# A minibinder against shikimate kinase

The target was shikimate kinase from Negativicutes, an enzyme that phosphorylates shikimate on the route to aromatic amino acids. The site consisted mainly of two loops and the helices and strands beside them. All structures and effects on binding described here were computed rather than measured, and may be mistaken.

Target sequence: MRIAVVGVCASGKTTLVQGLKDAGFDAYNVAQEHSCIRAFWNKHRPDILVMIDATLPAIKKRRRVSWTEERLVVQHERLRDAREHADLYLQTDDLSAAEVLEMVVAFLREKGA

Starting binder, 93 residues: GKEEEEALDLVYDIAKNQEELVNAKDAYLEDSSKKTFDDVLKKYEKLSKLLEKSKDKVFKSGNKEYILSYISNYKMAEKVKSQLLKDYELRNQ

Backbone model:
Amino acid sequence: MRIAVVGVCASGKTTLVQGLKDAGFDAYNVAQEHSCIRAFWNKHRPDILVMIDATLPAIKKRRRVSWTEERLVVQHERLRDAREHADLYLQTDDLSAAEVLEMVVAFLREKGA
Amino acid sequence: GKEEEEALDLVYDIAKNQEELVNAKDAYLEDSSKKTFDDVLKKYEKLSKLLEKSKDKVFKSGNKEYILSYISNYKMAEKVKSQLLKDYELRNQ
């Protein structure tokens, strides 16, 4: 079972993907937010699509970034098709990395992964 | 066909390298050291070489989404390098 993970820049995708790999899942990150290709996430035909999201204020609390709300709007535009096809969508503003991982693992096990 | 599939593979790698470059710049903003500065330059050079190698195949594909994605990533990479160099110069005056 292949699990594609997408989300806005600095949303915690890399941490989530590593946590899923450590738990034994076949997860990988897709840089959909850096692509103008609508269904870029589907290049490798994943079985499950997980999207995580965060607001700019939450991202800025976690780390320093040089980009603005305008760039986040562009990233959301690039992620629109992924958002529509996501099997799981998580808004992570008020969640720790461990909580995000626990929620995704629970979802995947419910799906029979 | 094969040419369009190869162009998509290149655009995929370009987007992945763009993500790495942006992450390196964010790390530089967290800790503006010679080490983090050099890492941004390393990521930029890797992406710049990939863009150079990929240009002909991406443009010959004729796929508007691939070409637009290429141009967007090229412009962003140049912006990141320019902003990095200006920031580093100001900190070392």
């Amino acid at each position: 079972m292949r699990i594609a993970v997408v989300g806005v820049c600095a949303s915690g995708k890399t941490t989530l993907v590593q946590g899923l790999k450590d738990a034994g899942f076949d997860a990988y990150n897709v840089a959909q937010e850096h692509s103008c290709i609508r269904a870029f996430w589907n290049k490798h035909r994943p079985d499950i699509l997980v999207m995580i999201d965060a607001t700019l204020p939450a991202i800025k609390k976690r780390r320093r970034v040089s980009w603005t709300e305008e760039r986040l709007v562009v990233q959301h535009e690039r992620l629109r098709d992924a958002r529509e096809h996501a099997d799981l969508y998580l808004q992570t503003d008020d969640l720790s990395a461990a909580e995000v991982l626990e929620m995704v693992v629970a979802f995947l096990r419910e799906k029979g992964a | 066909g094969k040419e369009e599939e190869e162009a998509l593979d290149l655009v995929y790698d370009i987007a992945k390298n763009q993500e790495e470059l942006v992450n390196a710049k964010d790390a530089y903003l967290e800790d503006s050291s010679k080490k983090t500065f050099d890492d941004v330059l390393k990521k930029y050079e890797k992406l710049s070489k990939l863009l150079e190698k990929s240009k002909d195949k991406v443009f010959k594909s004729g796929n508007k989404e691939y070409i637009l994605s290429y141009i967007s990533n090229y412009k962003m990479a140049e912006k990141v390098k320019s902003q990095l160099l200006k920031d580093y110069e100001l900190r070392n005056q």

Binder helix 1 initially ran from target Phe40 and Lys43, past target His34, to the target's Arg63–Trp67 loop. Helix 3 lay along the target's His34–Ile37 stretch. Changes always refer to the binder, and each variant was made from and compared with the working design, the best one up to that point.

## The two helices and the His34–Ile37 stretch

With Gln18→Ser + Glu30→Trp + Leu68→Ile, predicted affinity fell. Ser18 and Ile68 kept their predecessors' partners, target His34 and Cys36. Trp30 lay against target Arg63 and Arg64 but lacked the glutamate's hydrogen bond to the Arg64 backbone, and binder Lys25 and Leu29 lost contacts with that loop. Removing an acid beside two arginines may have contributed.

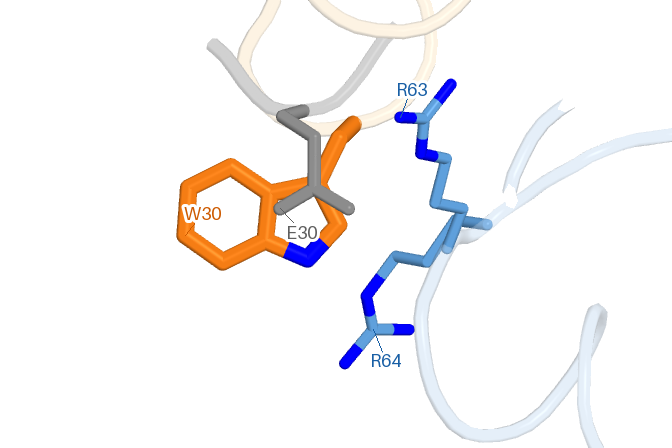
Glu30→Trp beside target Arg63 and Arg64, with the old side chain in gray, the new one in orange and target residues in blue. Dashes in these pictures mark polar contacts in a single prediction; the text counts only contacts that most of the models share.

Glu19→Gln + Glu65→Val + Asn73→Gln lowered predicted affinity. The binder moved to a different surface, around target Tyr89 and Met103. Binder Glu19 had formed a salt bridge with target Lys13, Glu65 had rested on target Ile37, and Asn73 had hydrogen-bonded to the target's His34 backbone. These contacts may have helped set the original orientation.

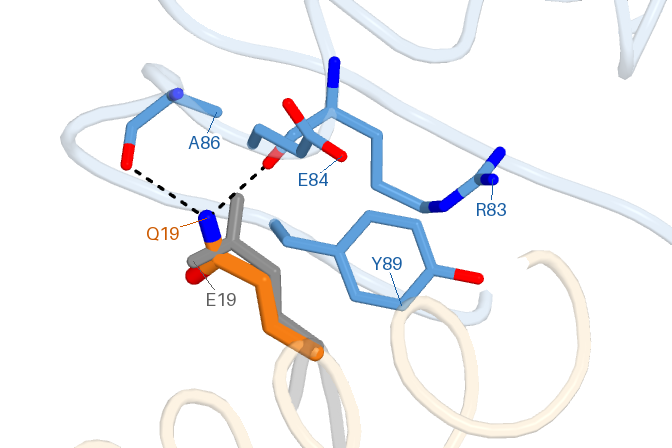
Glu19→Gln near target Arg83, Glu84, Ala86 and Tyr89, with the old binder laid onto the new pose.

Ser69→Thr raised predicted affinity sharply and gave the new working design. Threonine kept the serine's hydrogen bond to the target's Cys36 backbone and added contact with target Ser35. Its extra methyl group probably filled a small space without sacrificing the polar bond.

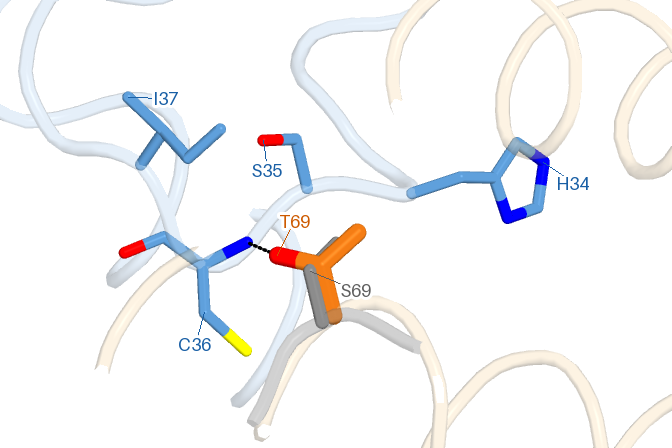
Ser69→Thr beside target His34, Ser35, Cys36 and Ile37.

## The flanking contacts and the Phe40 patch

Lys25→Tyr + Met76→Ser left predicted affinity about level and was not kept. Tyr25 only grazed target Ser66, as the lysine had, while Ser76 gave up the methionine's contact with target Arg71. That contact appeared to matter little.

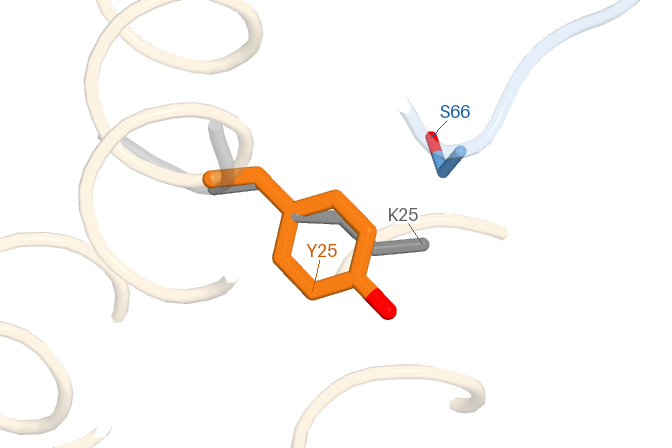
Lys25→Tyr beside target Ser66.

After Tyr12→Trp + Leu68→Glu, predicted affinity rose, and both changes were carried forward. Trp12 retained the tyrosine's contacts with target Phe40, Lys43 and His44 and also reached target Val30. Glu68 sat against target Cys36, as leucine had. The larger ring's coverage of a partly nonpolar patch offered a plausible explanation, although neither change was tested alone.

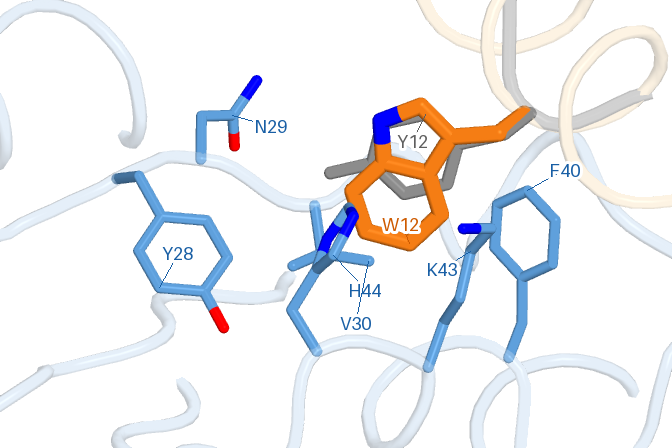
Tyr12→Trp among target Tyr28, Asn29, Val30, Phe40, Lys43 and His44.

The variant Asp9→Ser + Tyr66→Leu + Glu68→Asp brought a fall in predicted affinity. Ser9 could not replace the aspartate's salt bridge with target Lys43. The smaller Leu66 and Asp68 still met target Ile37 and Cys36, respectively, so the cost may have come from the lost charge pair or from looser packing.

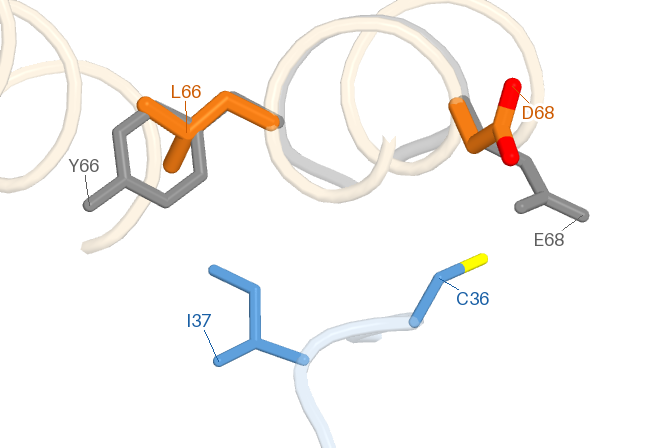
Tyr66→Leu + Glu68→Asp beside target Cys36 and Ile37.

## The Arg63–Trp67 loop and the surface around Cys36

With Val11→Leu + Leu29→Trp + Ser72→Val, predicted affinity rose, and this variant became the working design. Leu11, like valine, only brushed target Ile37 and Phe40. Trp29 laid a broader surface on the leucine's partners, target Arg64, Val65 and Ser66, and binder Asp26 gained a hydrogen bond to target Trp67. Position 72 traded a hydrogen bond to target Arg78 for nonpolar contact with target Cys36. Better packing on either loop could have accounted for the gain.

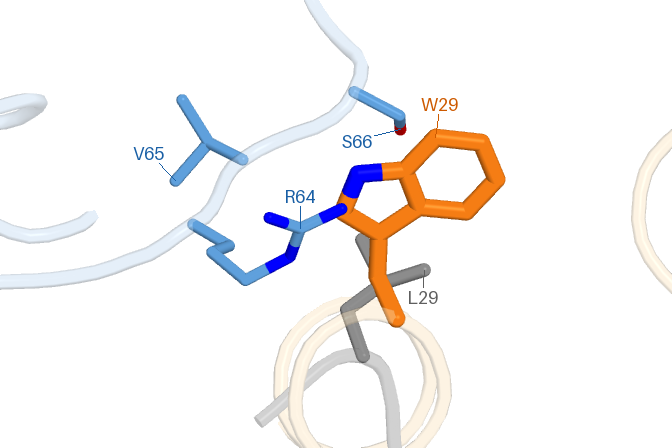
Leu29→Trp beside target Arg64, Val65 and Ser66.

Trp12→Glu + Thr69→Val + Asn73→Leu sent predicted affinity steeply down. The binder could not be placed reliably, leaving its new contacts unknown. The changes replaced the ring on the target's Phe40 patch with a charge and removed the groups that had bonded to the target backbone at Cys36 and His34. Any of these could have been costly.

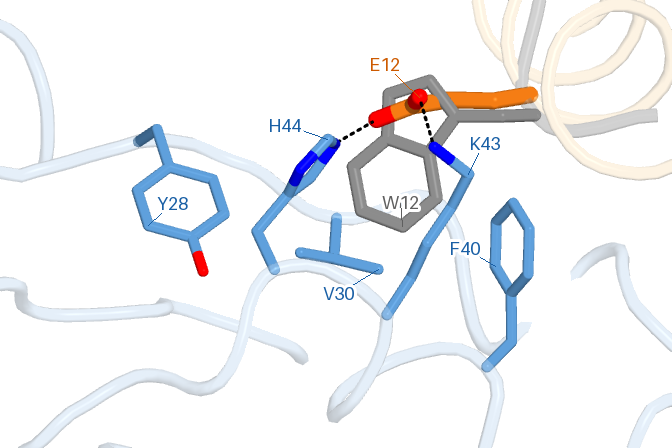
Trp12→Glu with target Tyr28, Val30, Phe40, Lys43 and His44.

For Tyr66→Trp + Val72→Met, predicted affinity fell. Trp66 stayed on target Ile37, and Met72 reached beyond target Cys36 to His34 and Arg78, while binder Leu8 lost touch with target Phe40. The contacts did not clearly explain the fall.

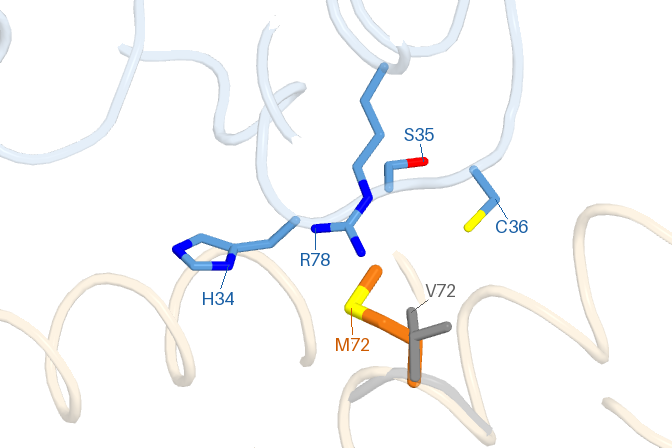
Val72→Met among target His34, Ser35, Cys36 and Arg78.

## The ends of helix 1

Asp9→Phe + Glu30→Arg + Glu65→Lys produced a large fall in predicted affinity, and no dependable binding arrangement emerged. Binder Asp9 and Glu30 had formed salt bridges with target Lys43 and Arg63, and Glu65 had lain against target Ile37. Replacing three acids, two of them with bases, probably suited this lysine- and arginine-rich site poorly.

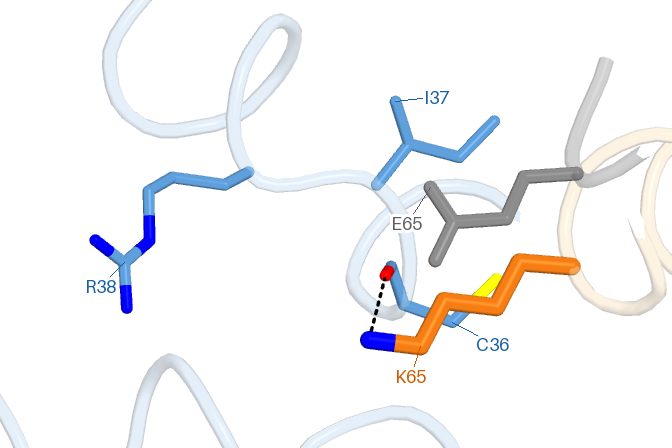
Glu65→Lys with target Cys36, Ile37 and Arg38.

With Leu8→Ala + Gln18→Met + Trp29→Lys, predicted affinity dropped. Met18 stayed on target His34, but Ala8 lost the leucine's packing against target Phe40 and Lys43. Lys29 only skimmed the loop that tryptophan had covered, and the binder's hydrogen bonds to target Ser66 and Trp67 disappeared. Reduced nonpolar contact at both ends of the helix was a likely cause.

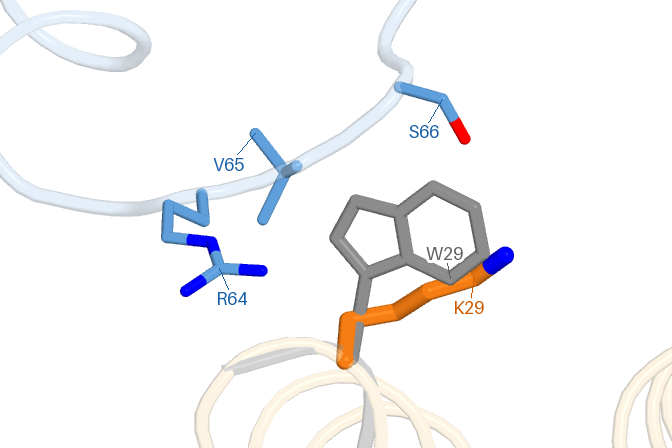
Trp29→Lys beside target Arg64, Val65 and Ser66.

Leu8→Tyr + Gln18→Met + Met76→Gln also lowered predicted affinity. Tyr8 added contact with target Ile37 and a hydrogen bond to the target's Phe40 backbone, Met18 remained on target His34, and position 76 stayed marginal. The bonds to target Ser66 and Trp67 were again lost, perhaps outweighing the tyrosine's additions.

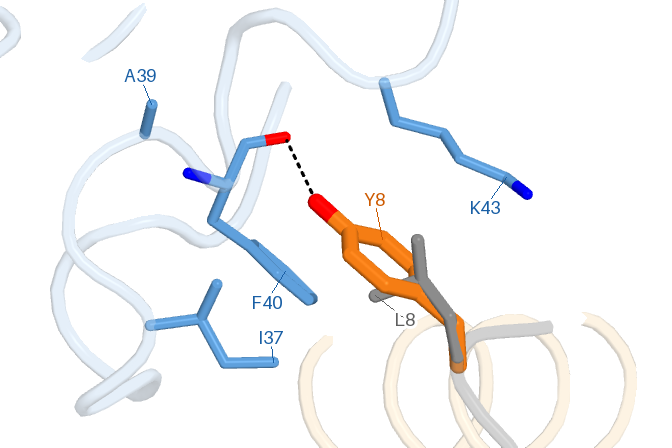
Leu8→Tyr among target Ile37, Ala39, Phe40 and Lys43.

## The middle of the interface

Asn23→Asp made no appreciable difference to predicted affinity and was not adopted. Both side chains lay at the fringe of target Thr14. The aspartate also approached target Arg63, but formed no salt bridge.

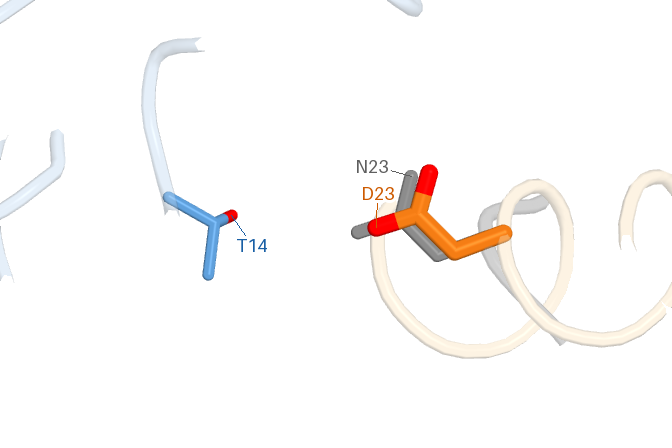
Asn23→Asp beside target Thr14.

With Thr69→Tyr, predicted affinity fell sharply. The ring touched target His34, Ser35, Ile37 and Phe40, but the hydrogen bond to the target's Cys36 backbone was gone. Binder Glu19 also lost its salt bridge with target Lys13, suggesting that the bulky side chain had shifted the binder in its site.

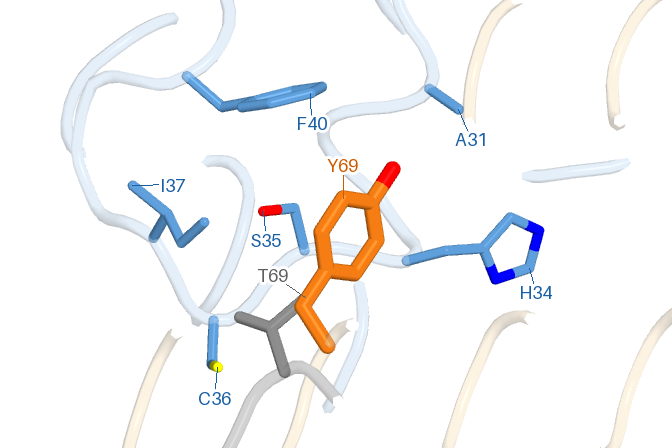
Thr69→Tyr among target Ala31, His34, Ser35, Cys36, Ile37 and Phe40.

Trp12→Tyr + Ala15→Tyr + Glu65→Trp led to a steep fall in predicted affinity, with the binder's position left uncertain. Tyr12 had been accommodated in the starting design, so crowding from the other changes seemed likelier. They put large rings where the small Ala15 had met target Phe40 and where Glu65 had met target Ile37.

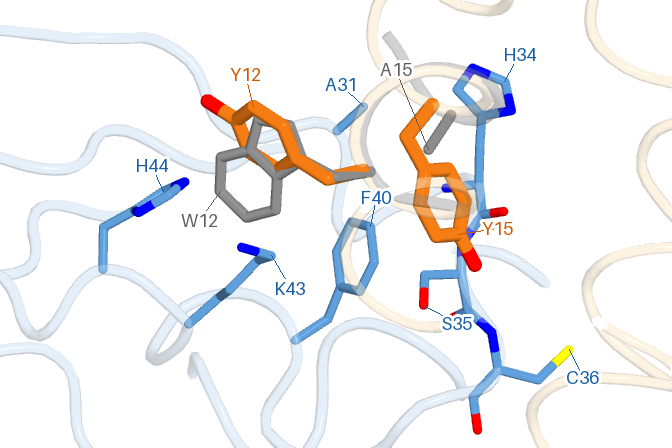
Trp12→Tyr + Ala15→Tyr near target His34, Phe40, Lys43 and His44, with the variant laid onto the earlier design's pose.

## Helix 1 across His34, Ile37 and Phe40

After Gln18→His + Trp29→Leu, predicted affinity fell. His18 added hydrogen bonds to target His34 and Arg71, but Leu29 held only target Ser66, letting go of Arg64 and Val65. Binder Asp26 swapped its bond to target Trp67 for a salt bridge with target Arg63. The result was consistent with a preference for tryptophan at position 29, without isolating it.

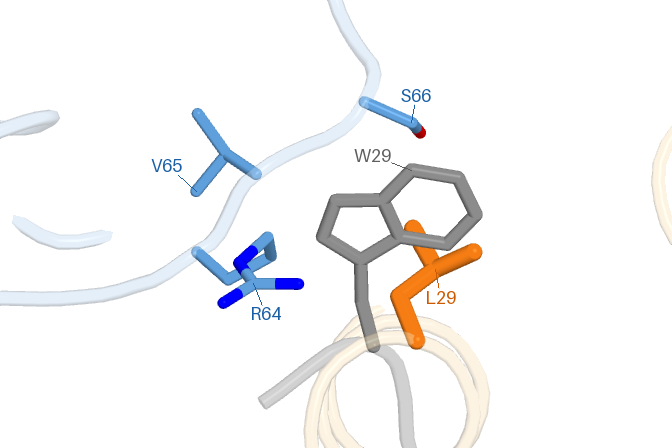
Trp29→Leu beside target Arg64, Val65 and Ser66.

Ala15→Leu + Asp26→Ser reduced predicted affinity. Leu15 reached beyond target Phe40 to His34 and Ser35. Ser26 lacked the aspartate's bond to target Trp67, and binder Lys25 and Trp29 lost contacts with the same loop. Either the missing bond or extra bulk under the helix might have loosened that end.

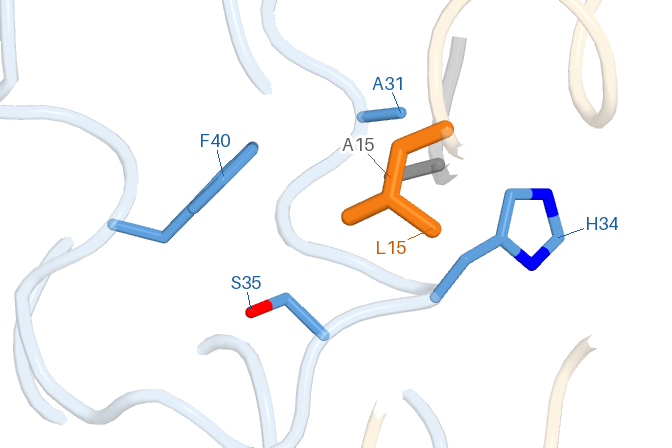
Ala15→Leu among target Ala31, His34, Ser35 and Phe40.

Leu11→Tyr caused a large fall in predicted affinity and yielded no trustworthy model of the complex. Leucine had made only glancing contact with target Ile37 and Phe40, so lost contacts explained little. The rigid ring may have crowded the interface or disturbed the binder's own helix packing.

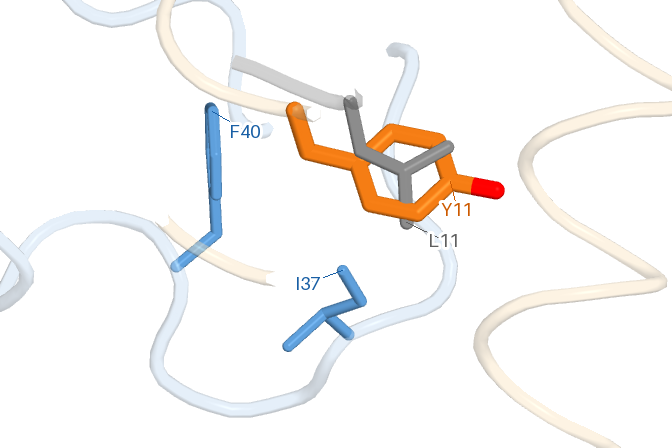
Leu11→Tyr with target Ile37 and Phe40.

With Leu11→Trp + Trp12→Ile + Asn73→Leu, predicted affinity again fell steeply, and the binder had no reliable placement. The variant put another aromatic residue at position 11, removed the broad ring from the target's Phe40 patch, and lost the amide that had bonded to the target's His34 backbone. These effects could not be separated.

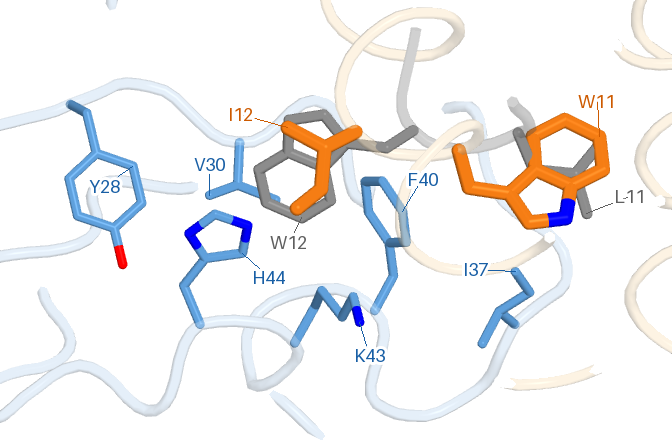
Leu11→Trp + Trp12→Ile with target Tyr28, Val30, Ile37, Phe40, Lys43 and His44.

## The whole interface

The best design overall carried Val11→Leu + Tyr12→Trp + Leu29→Trp + Leu68→Glu + Ser69→Thr + Ser72→Val. Its predicted affinity was far above that of the starting binder, and its interface was modelled with confidence.

Final sequence: GKEEEEALDLLWDIAKNQEELVNAKDAYWEDSSKKTFDDVLKKYEKLSKLLEKSKDKVFKSGNKEYIETYIVNYKMAEKVKSQLLKDYELRNQ

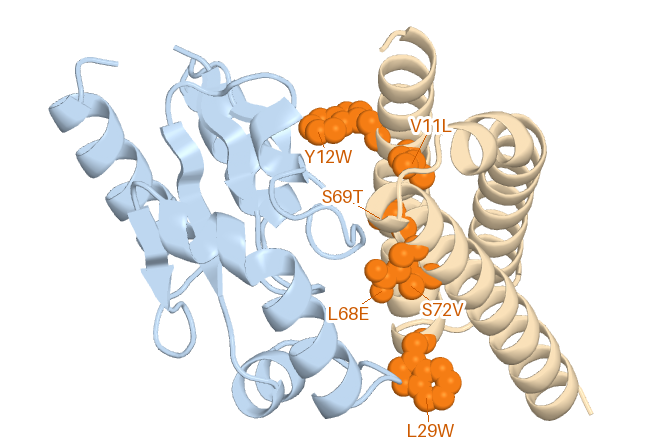
The final complex, with the target in pale blue, the binder in pale orange and side chains that differ from the start as orange spheres.

The predictions favored compact polar side chains against the target's His34–Cys36 backbone, namely binder Thr69 and Asn73. Threonine at 69 had the clearest support, far outperforming serine and tyrosine in single changes. On either side, the favored design had broad aromatic rings, with binder Trp12 on the target's Phe40 patch and binder Trp29 on the target's Arg64–Ser66 stretch, although both arrived with other changes. Binder Leu8, Tyr66 and Val72 supplied the surrounding packing.

The predictions also favored keeping the binder's acids: Asp9, Glu19 and Glu30 paired with target Lys43, Lys13 and Arg63, and Asp26 hydrogen-bonded to target Trp67. They argued against aromatic residues at binder positions 11 and 69 and, less directly, against enlarging Ala15, placing positive charge near the target's arginines, or giving up hydrogen bonds to its backbone. Touching more of the target was not enough to raise predicted affinity, and several variants that added local contacts lost others elsewhere along the interface.